Side-chain substitutions in a minibinder against ketol-acid reductoisomerase

The target was the N-terminal Rossmann domain of ketol-acid reductoisomerase (NADP(+)), or KARI, from Methanocorpusculum labreanum.

Target sequence: MEKYHETDADLKDLSGKTIAVIGYGSQGRGQSRNLKDSGLNVIIGIRAGKSRDLAKSDGFETYDVAEAAKKGDVIMILVPDENQAAVYKAEIMPYLTENKCLMFSHGFNIHFGQIVPPANVDVIMVAPKGPGHMVRRTYEEGKGVPALIAIEQDHTGNAKKLALAYAKGIGATRAVVLET

Starting binder sequence: SREEERKRKAKFEKMKIYLNKELKMVEDLLEKVEDKKFKKKMEKVLEKIKKRINREPKSEEELNKQFEEVMEALGLAYLEIWWKIEEEEERRNQ

Predicted starting complex, target first:
Amino acid sequence: MEKYHETDADLKDLSGKTIAVIGYGSQGRGQSRNLKDSGLNVIIGIRAGKSRDLAKSDGFETYDVAEAAKKGDVIMILVPDENQAAVYKAEIMPYLTENKCLMFSHGFNIHFGQIVPPANVDVIMVAPKGPGHMVRRTYEEGKGVPALIAIEQDHTGNAKKLALAYAKGIGATRAVVLET
Amino acid sequence: SREEERKRKAKFEKMKIYLNKELKMVEDLLEKVEDKKFKKKMEKVLEKIKKRINREPKSEEELNKQFEEVMEALGLAYLEIWWKIEEEEERRNQ
């Protein structure tokens, strides 16, 4: 299993890209706040409600899920597992155009065929090994939570660079990033 | 309802495969720990998680909650073990 650290990842591989984080629960909030503090461009895709209000109070621009997917170059799906396939099909898939990147924090839906992405996009798993509040808290302390990455589909030839840059953006390269 | 039960059972079997793969990663990490007292403590934690993985849920809601709770518990266990390994490595390098 290959291991990566701080010098293996470059945030510039995400420079100029919009990261659309879909969902603002514990993991969505933790990852988004870290990415923003790392200097990356993050928008939140989420329905109106308390979680959208929280994202706004944390300083993020928020959109409905479909609009965020349309605007995003990278779409990270962080809604609860039971909702991911339905949200993907209804609100993300129509806007998942060539060379975009689809990301997940666990591989269940991809590995068991619940989500089947188009062939012309990158598909990456970035899975912090810890709850979202620990992802955030360790980052604030100058540390990180270890993360697992997997390159499920590499259309652009840049999928691993994007995965490592994202993992660095959430602080995982401060600990360790493991490729599966 | 028989159709719903069949779908839930099929999903549960797939979820068990996925969660056992995650558990194996935590078990493999734990094997690297030198502190026998800590290792025994975490083995008990992982055995409880393994029992949670194998408990058949009685509803779709219960199945989804079980998946989420087990994934969180595995993540916390992984992190605690990883920090222990880092502590042991730092001690050896002093």

All structures and outcomes described here were computed, and none was measured.

1. Gly75→Asn: binding was predicted to improve slightly over the starting design. In helix 3 of the binder, glycine had only grazed Lys129 and Gly130 in a target loop. Asparagine rested against both and formed a hydrogen bond to Lys129, suggesting that a small polar side chain made use of space that glycine had left empty. The substitution was carried forward.

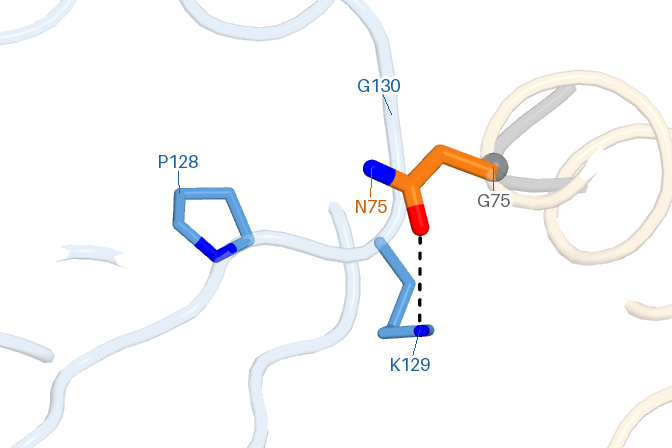
Gly75→Asn beside target Pro128, Lys129 and Gly130, with the old side chain in gray, the new one in orange and target residues in blue. Throughout, dashed lines are the polar contacts of just the one model drawn; the discussion ignores those that don't recur across predictions.

2. Predicted affinity for Leu79→Tyr was essentially unaltered from the best design so far. This helix 3 leucine lay against the hydrophobic target residues Met134 and Val145. Tyrosine kept those partners and reached target Gly130, but binder Asn75 lost its contact with that glycine, and binder Tyr78 parted from target Pro146. The larger ring seemed to redistribute contacts without a net benefit, and leucine was retained.

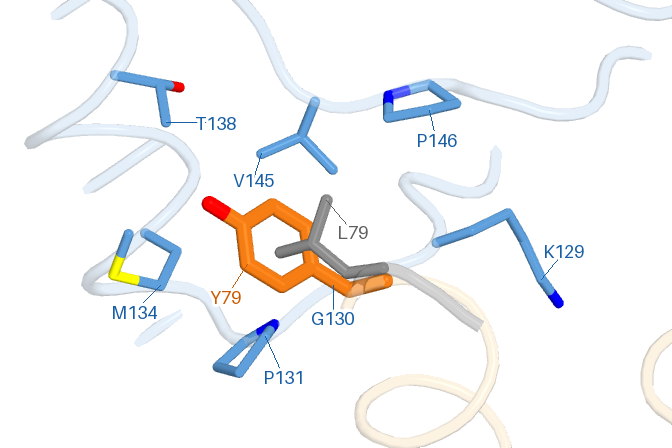
Leu79→Tyr among target residues including Gly130, Met134, Val145 and Pro146.

3. Once Tyr78→Gln was made, the modelled interaction with the target was severely undermined. From helix 3, the tyrosine had spanned target Lys129 and Pro146, whereas glutamine touched only the lysine. Aromatic rings offer a broad face to proline rings and to the aliphatic stem of lysine. Since the previous candidate had lost the Pro146 contact at no evident cost, the penalty probably reflected removal of the ring as a whole. Tyr78 stayed.

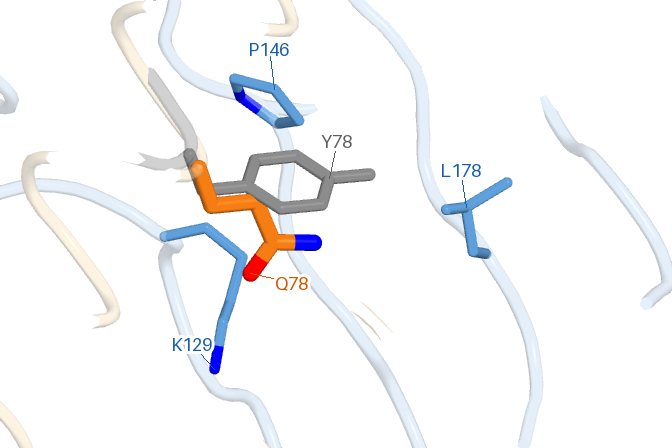
Tyr78→Gln with target Lys129, Pro146 and Leu178.

4. Glu72→Val: computed binding held steady against the best design so far. The glutamate, in helix 3, had just brushed target Pro131, and the shorter valine made no lasting contact with the target. A hydrophobic side chain apparently offered nothing when it fell short of the surface, and the substitution was not kept.

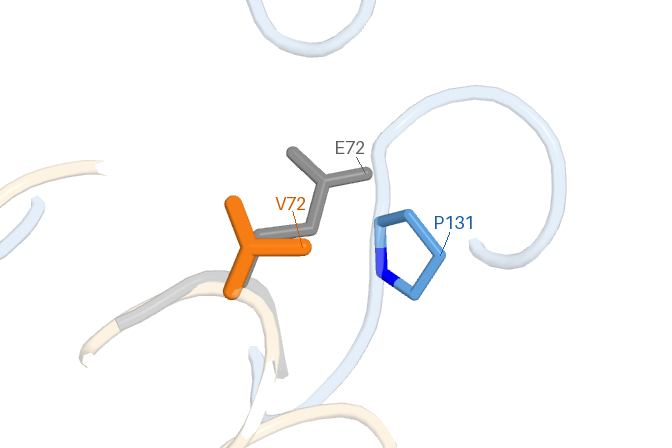
Glu72→Val near target Pro131.

5. Predicted affinity for Met15→Tyr was improved. Methionine at this helix 1 position had made only glancing contact with target Phe108. Tyrosine settled against both Phe108 and target Asp81 and formed a hydrogen bond to the aspartate. Binder Lys11 and Phe67 lost their own contacts with Phe108, but a ring tipped with a hydroxyl appeared well suited to a site where aromatic and acidic groups lay together. This candidate, carrying Tyr15 and Asn75, became the best design so far.

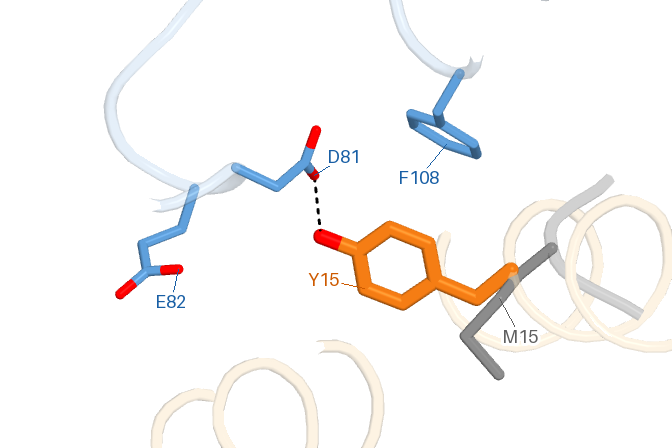
Met15→Tyr with target Asp81, Glu82 and Phe108.

6. Once Lys14→Pro was made, the predicted interaction was weakened. Proline still touched target Phe108 and Phe112, as the lysine had, but the adjacent binder Tyr15 lost both its hydrogen bond and its packing with target Asp81. Proline lacks the backbone amide hydrogen that a helix uses for hydrogen bonding, so a local distortion of helix 1 may have displaced its neighbor. The candidate was set aside.

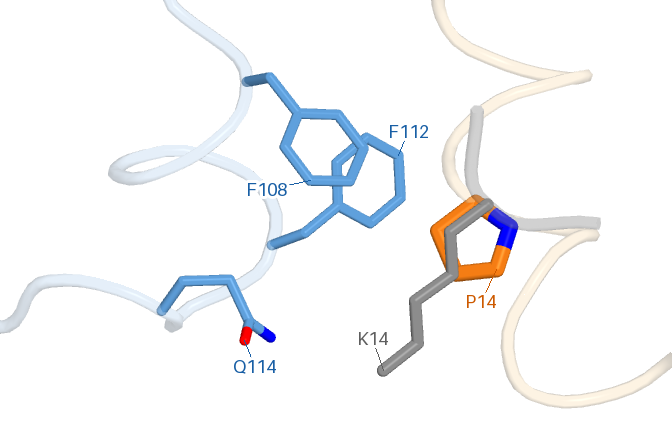
Lys14→Pro with target Phe108, Phe112 and Gln114.

7. Glu90→Lys: binding was expected to stay level with the best design so far. Neither side chain, near the end of helix 3, engaged the target, which probably explained why reversing the charge mattered so little. The hydrogen bond from binder Asn75 to target Lys129 was absent in this model, without an evident penalty. Glu90 remained.

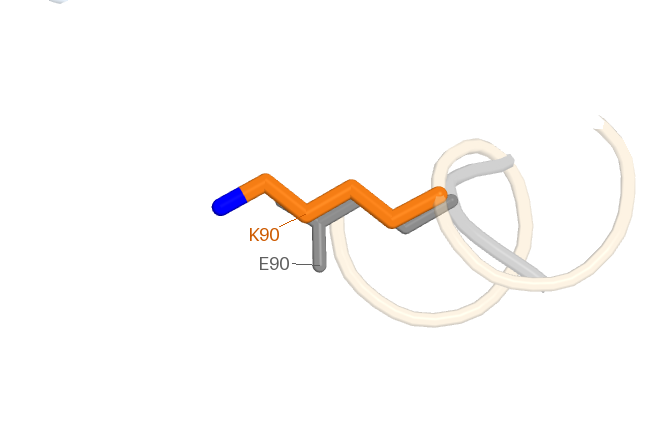
Glu90→Lys, with no target residue near enough to be drawn.

8. Predicted affinity for Asn75→Tyr was heavily compromised. Tyrosine covered target Lys129 and Gly130 and extended to Pro131, but gave up the hydrogen bond to the lysine. Farther away, binder Tyr15 and Phe67 both lost contact with target Asp81. The ring was plausibly too large for the gap beside the loop and shifted the binder, so that wider local contact came at the expense of another part of the site. Asn75 was retained.

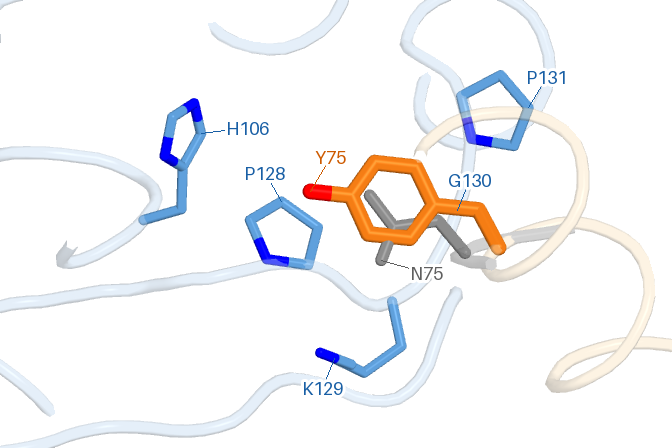
Asn75→Tyr with target His106 and the loop from Pro128 to Pro131.

9. Once Arg8→Trp/Lys14→Leu/Leu79→Tyr was made, the modelled interaction was preserved at about its previous strength. Position 8 in helix 1 had no stable target contact before or after, and Leu14 took over the lysine's contacts with target Phe108 and Phe112. Tyr79 added target Thr138 to Met134 and Val145. Elsewhere, binder Lys11 gained a salt bridge to target Asp81, while binder Met25 and Trp83 lost hydrophobic contacts. Gains and losses may have cancelled, and none of the substitutions was kept.

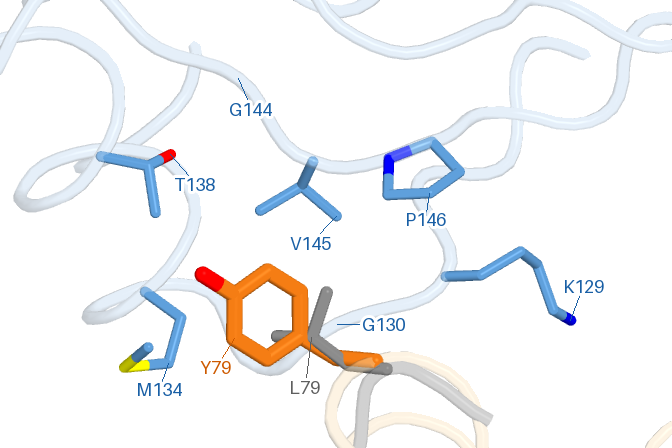
Leu79→Tyr among target residues including Met134, Thr138 and Val145.

10. Lys11→Asn: predicted binding deteriorated relative to the best design so far. The helix 1 lysine had only skimmed target Glu82, and asparagine had no persistent partner. However, binder Tyr15 lost its hold on target Asp81, and binder Glu68 now lay close to that like-charged residue. A long, positive side chain may have helped beside this acidic patch even with little direct contact. The substitution was dropped.

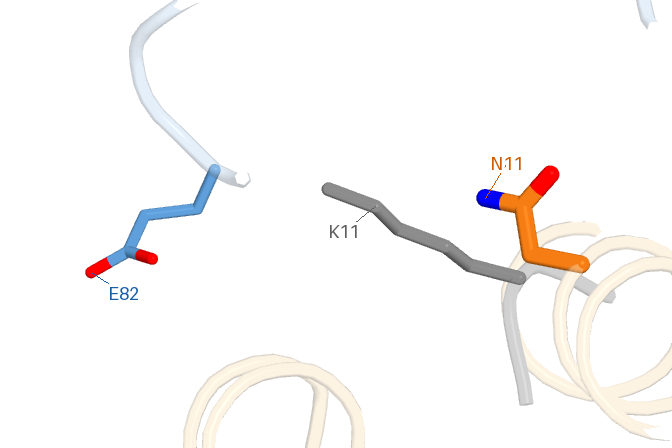
Lys11→Asn near target Glu82.

11. Computed affinity for Lys11→Arg/Lys14→Leu/Tyr18→Phe, all in helix 1, was about unchanged. Arg11 touched target Glu82 as lightly as lysine had, and Leu14 stayed against target Phe108 and Phe112. Phe18 lacked the tyrosine's hydrogen bond to the backbone of target Gly107, but kept its packing with His106, Gly107 and Phe108 and added Phe112. In this combination the hydroxyl seemed dispensable. The best design so far was left as it was.

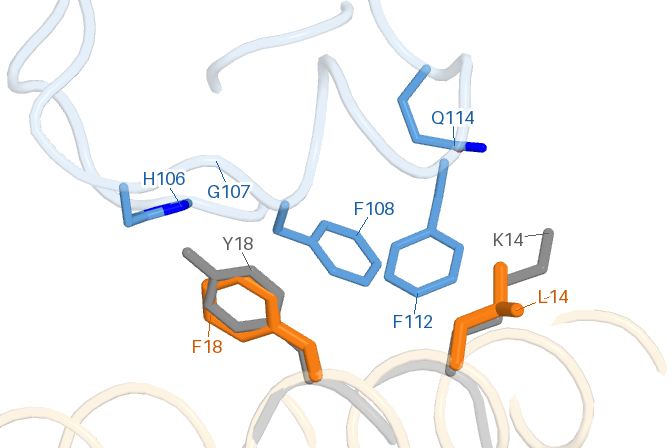
Tyr18→Phe and Lys14→Leu with target His106, Gly107, Phe108, Phe112 and Gln114.

12. Once Met25→Asn was made, the predicted interaction remained much as in the best design so far. Methionine had reached from helix 1 to target Leu148, and the shorter, polar asparagine lost that contact without finding another. This hydrophobic pairing therefore appeared to contribute little. With nothing gained, Met25 stayed.

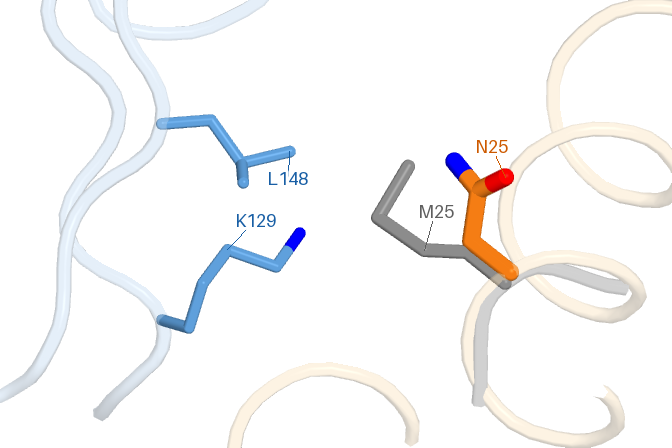
Met25→Asn with target Lys129 and Leu148.

13. Leu79→Tyr, now alone in the design containing Tyr15: binding was predicted to deteriorate slightly. Tyrosine again met target Met134, Thr138 and Val145, while binder Trp83 exchanged its contact with target Met134 for one with Lys143. These changes did not clearly explain the small decline, although the added bulk again seemed to offer no advantage. Leucine was kept.

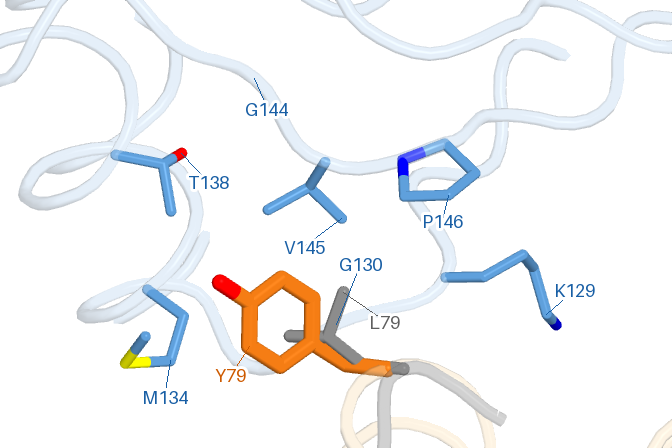
Leu79→Tyr beside target Met134, Thr138, Val145 and nearby loop residues.

14. Predicted affinity for Val26→Asp/Asn75→Asp/Leu76→Glu was effectively unaltered. Position 26 in helix 1 had no steady target partner in either form. In helix 3, Asp75 kept the asparagine's fit against target Lys129 and Gly130, with a salt bridge to the lysine in place of the hydrogen bond, and Glu76 leaned on target Pro131 as leucine had. Binder Tyr15 lost packing with target Asp81, and binder Trp82 with target Ala175. The result was consistent with position 75 accepting small polar residues, but the candidate was not adopted.

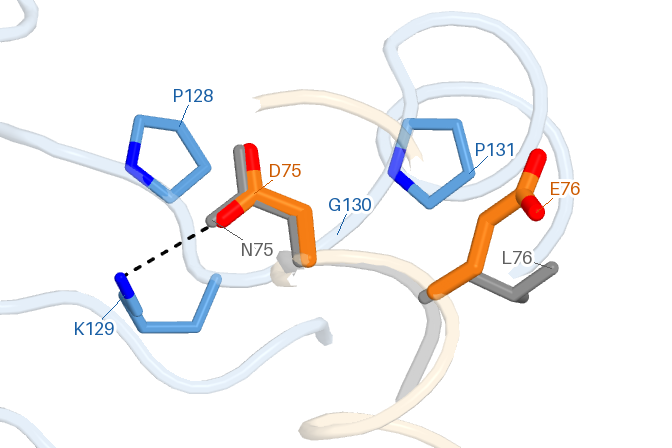
Asn75→Asp and Leu76→Glu along target Pro128, Lys129, Gly130 and Pro131.

15. Once Glu22→Arg was made, the computed interaction was greatly weakened. The helix 1 glutamate had formed a salt bridge with target Lys129, and arginine put a positive charge beside that lysine instead. Binder Asn75 also lost its hydrogen bond to Lys129, and binder Phe67 its contact with target His106. Replacing attraction with repulsion most likely unsettled the surrounding interface. Glu22 was retained.

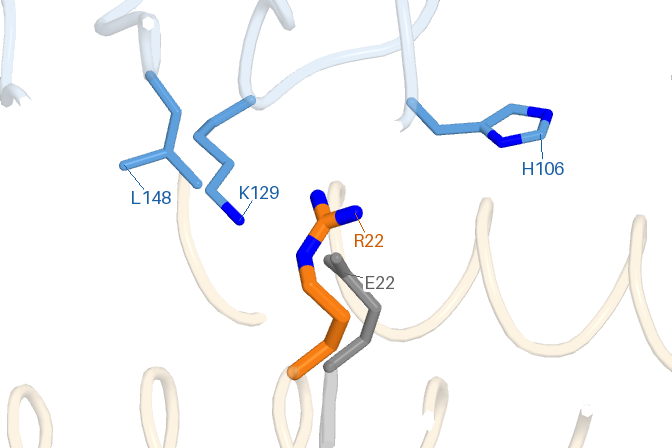
Glu22→Arg with target His106, Lys129 and Leu148.

16. Lys14→Leu/Glu31→Lys/Leu79→Tyr: modelled binding held steady against the best design so far. Leu14 once more preserved the contacts with target Phe108 and Phe112, and position 31 in helix 1 engaged the target with neither charge. Tyr79 touched target Pro146 as well as Met134 and Val145, while binder Trp83 again traded target Met134 for Lys143. The exchanges seemed roughly equivalent, and none of the substitutions was carried forward.

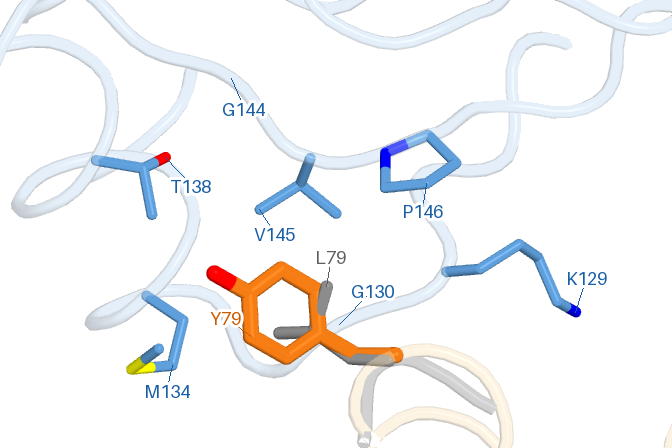
Leu79→Tyr among target residues including Met134, Val145 and Pro146.

17. Predicted affinity for Lys11→Arg/Tyr18→Phe/Glu60→Lys was slightly improved. Where lysine had only brushed target Glu82, Arg11 formed a salt bridge with target Asp81. Phe18 again gave up the hydrogen bond to the backbone of target Gly107 and gained contact with Phe112, while position 60 in helix 3 had no lasting target contact before or after. The salt bridge was a plausible contributor, but no substitution could be credited alone, and Arg11 and Phe18 had brought no gain alongside Leu14 in candidate 11. All three substitutions were kept.

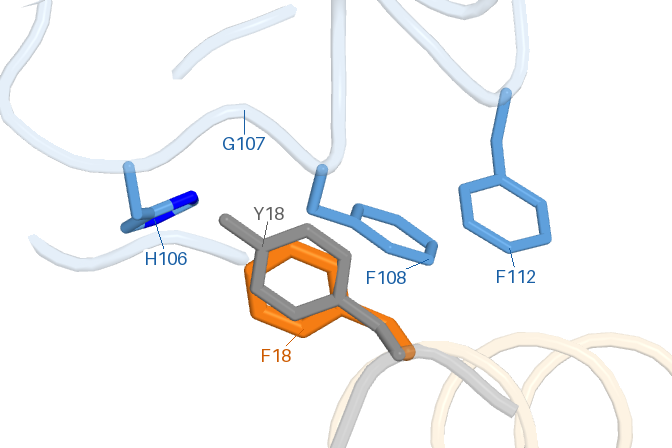
Tyr18→Phe with target His106, Gly107, Phe108 and Phe112.

Candidate 17 was the best design overall and differed from the start by Lys11→Arg/Met15→Tyr/Tyr18→Phe/Glu60→Lys/Gly75→Asn. It was predicted to bind far better than the starting design, and its interface was modelled with confidence.

Final binder sequence: SREEERKRKARFEKYKIFLNKELKMVEDLLEKVEDKKFKKKMEKVLEKIKKRINREPKSKEELNKQFEEVMEALNLAYLEIWWKIEEEEERRNQ

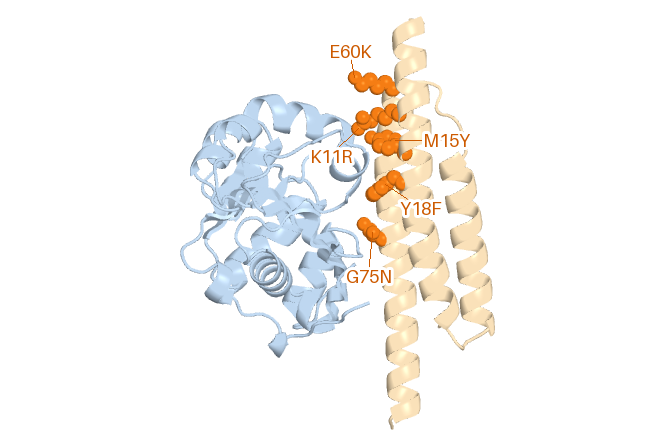
The final complex, with the target in pale blue, the binder in pale orange and side chains that differ from the start as orange spheres.

Taken together, the predictions favored a binder that surrounded target Lys129 with complementary side chains: an acid at position 22, a small polar residue at 75 and an aromatic ring at 78. The largest predicted losses came from reversing that charge, enlarging that small residue or removing that ring.

Around target Asp81, Phe108 and Phe112, the models favored tyrosine at binder position 15 and a long, positive side chain at 11. In combined substitutions, position 18 accepted phenylalanine for tyrosine, and position 14 accepted leucine for lysine. Leucine at binder position 79 sufficed for target Met134 and Val145, and the changes tried at binder positions 25, 72 and 90 made little difference.

The predictions argued against proline at binder position 14 and against a short, neutral residue at 11. Both were accompanied by the separation of binder Tyr15 from target Asp81, as was tyrosine at 75, suggesting that a side chain had to suit its own patch of the target while leaving that pairing in place.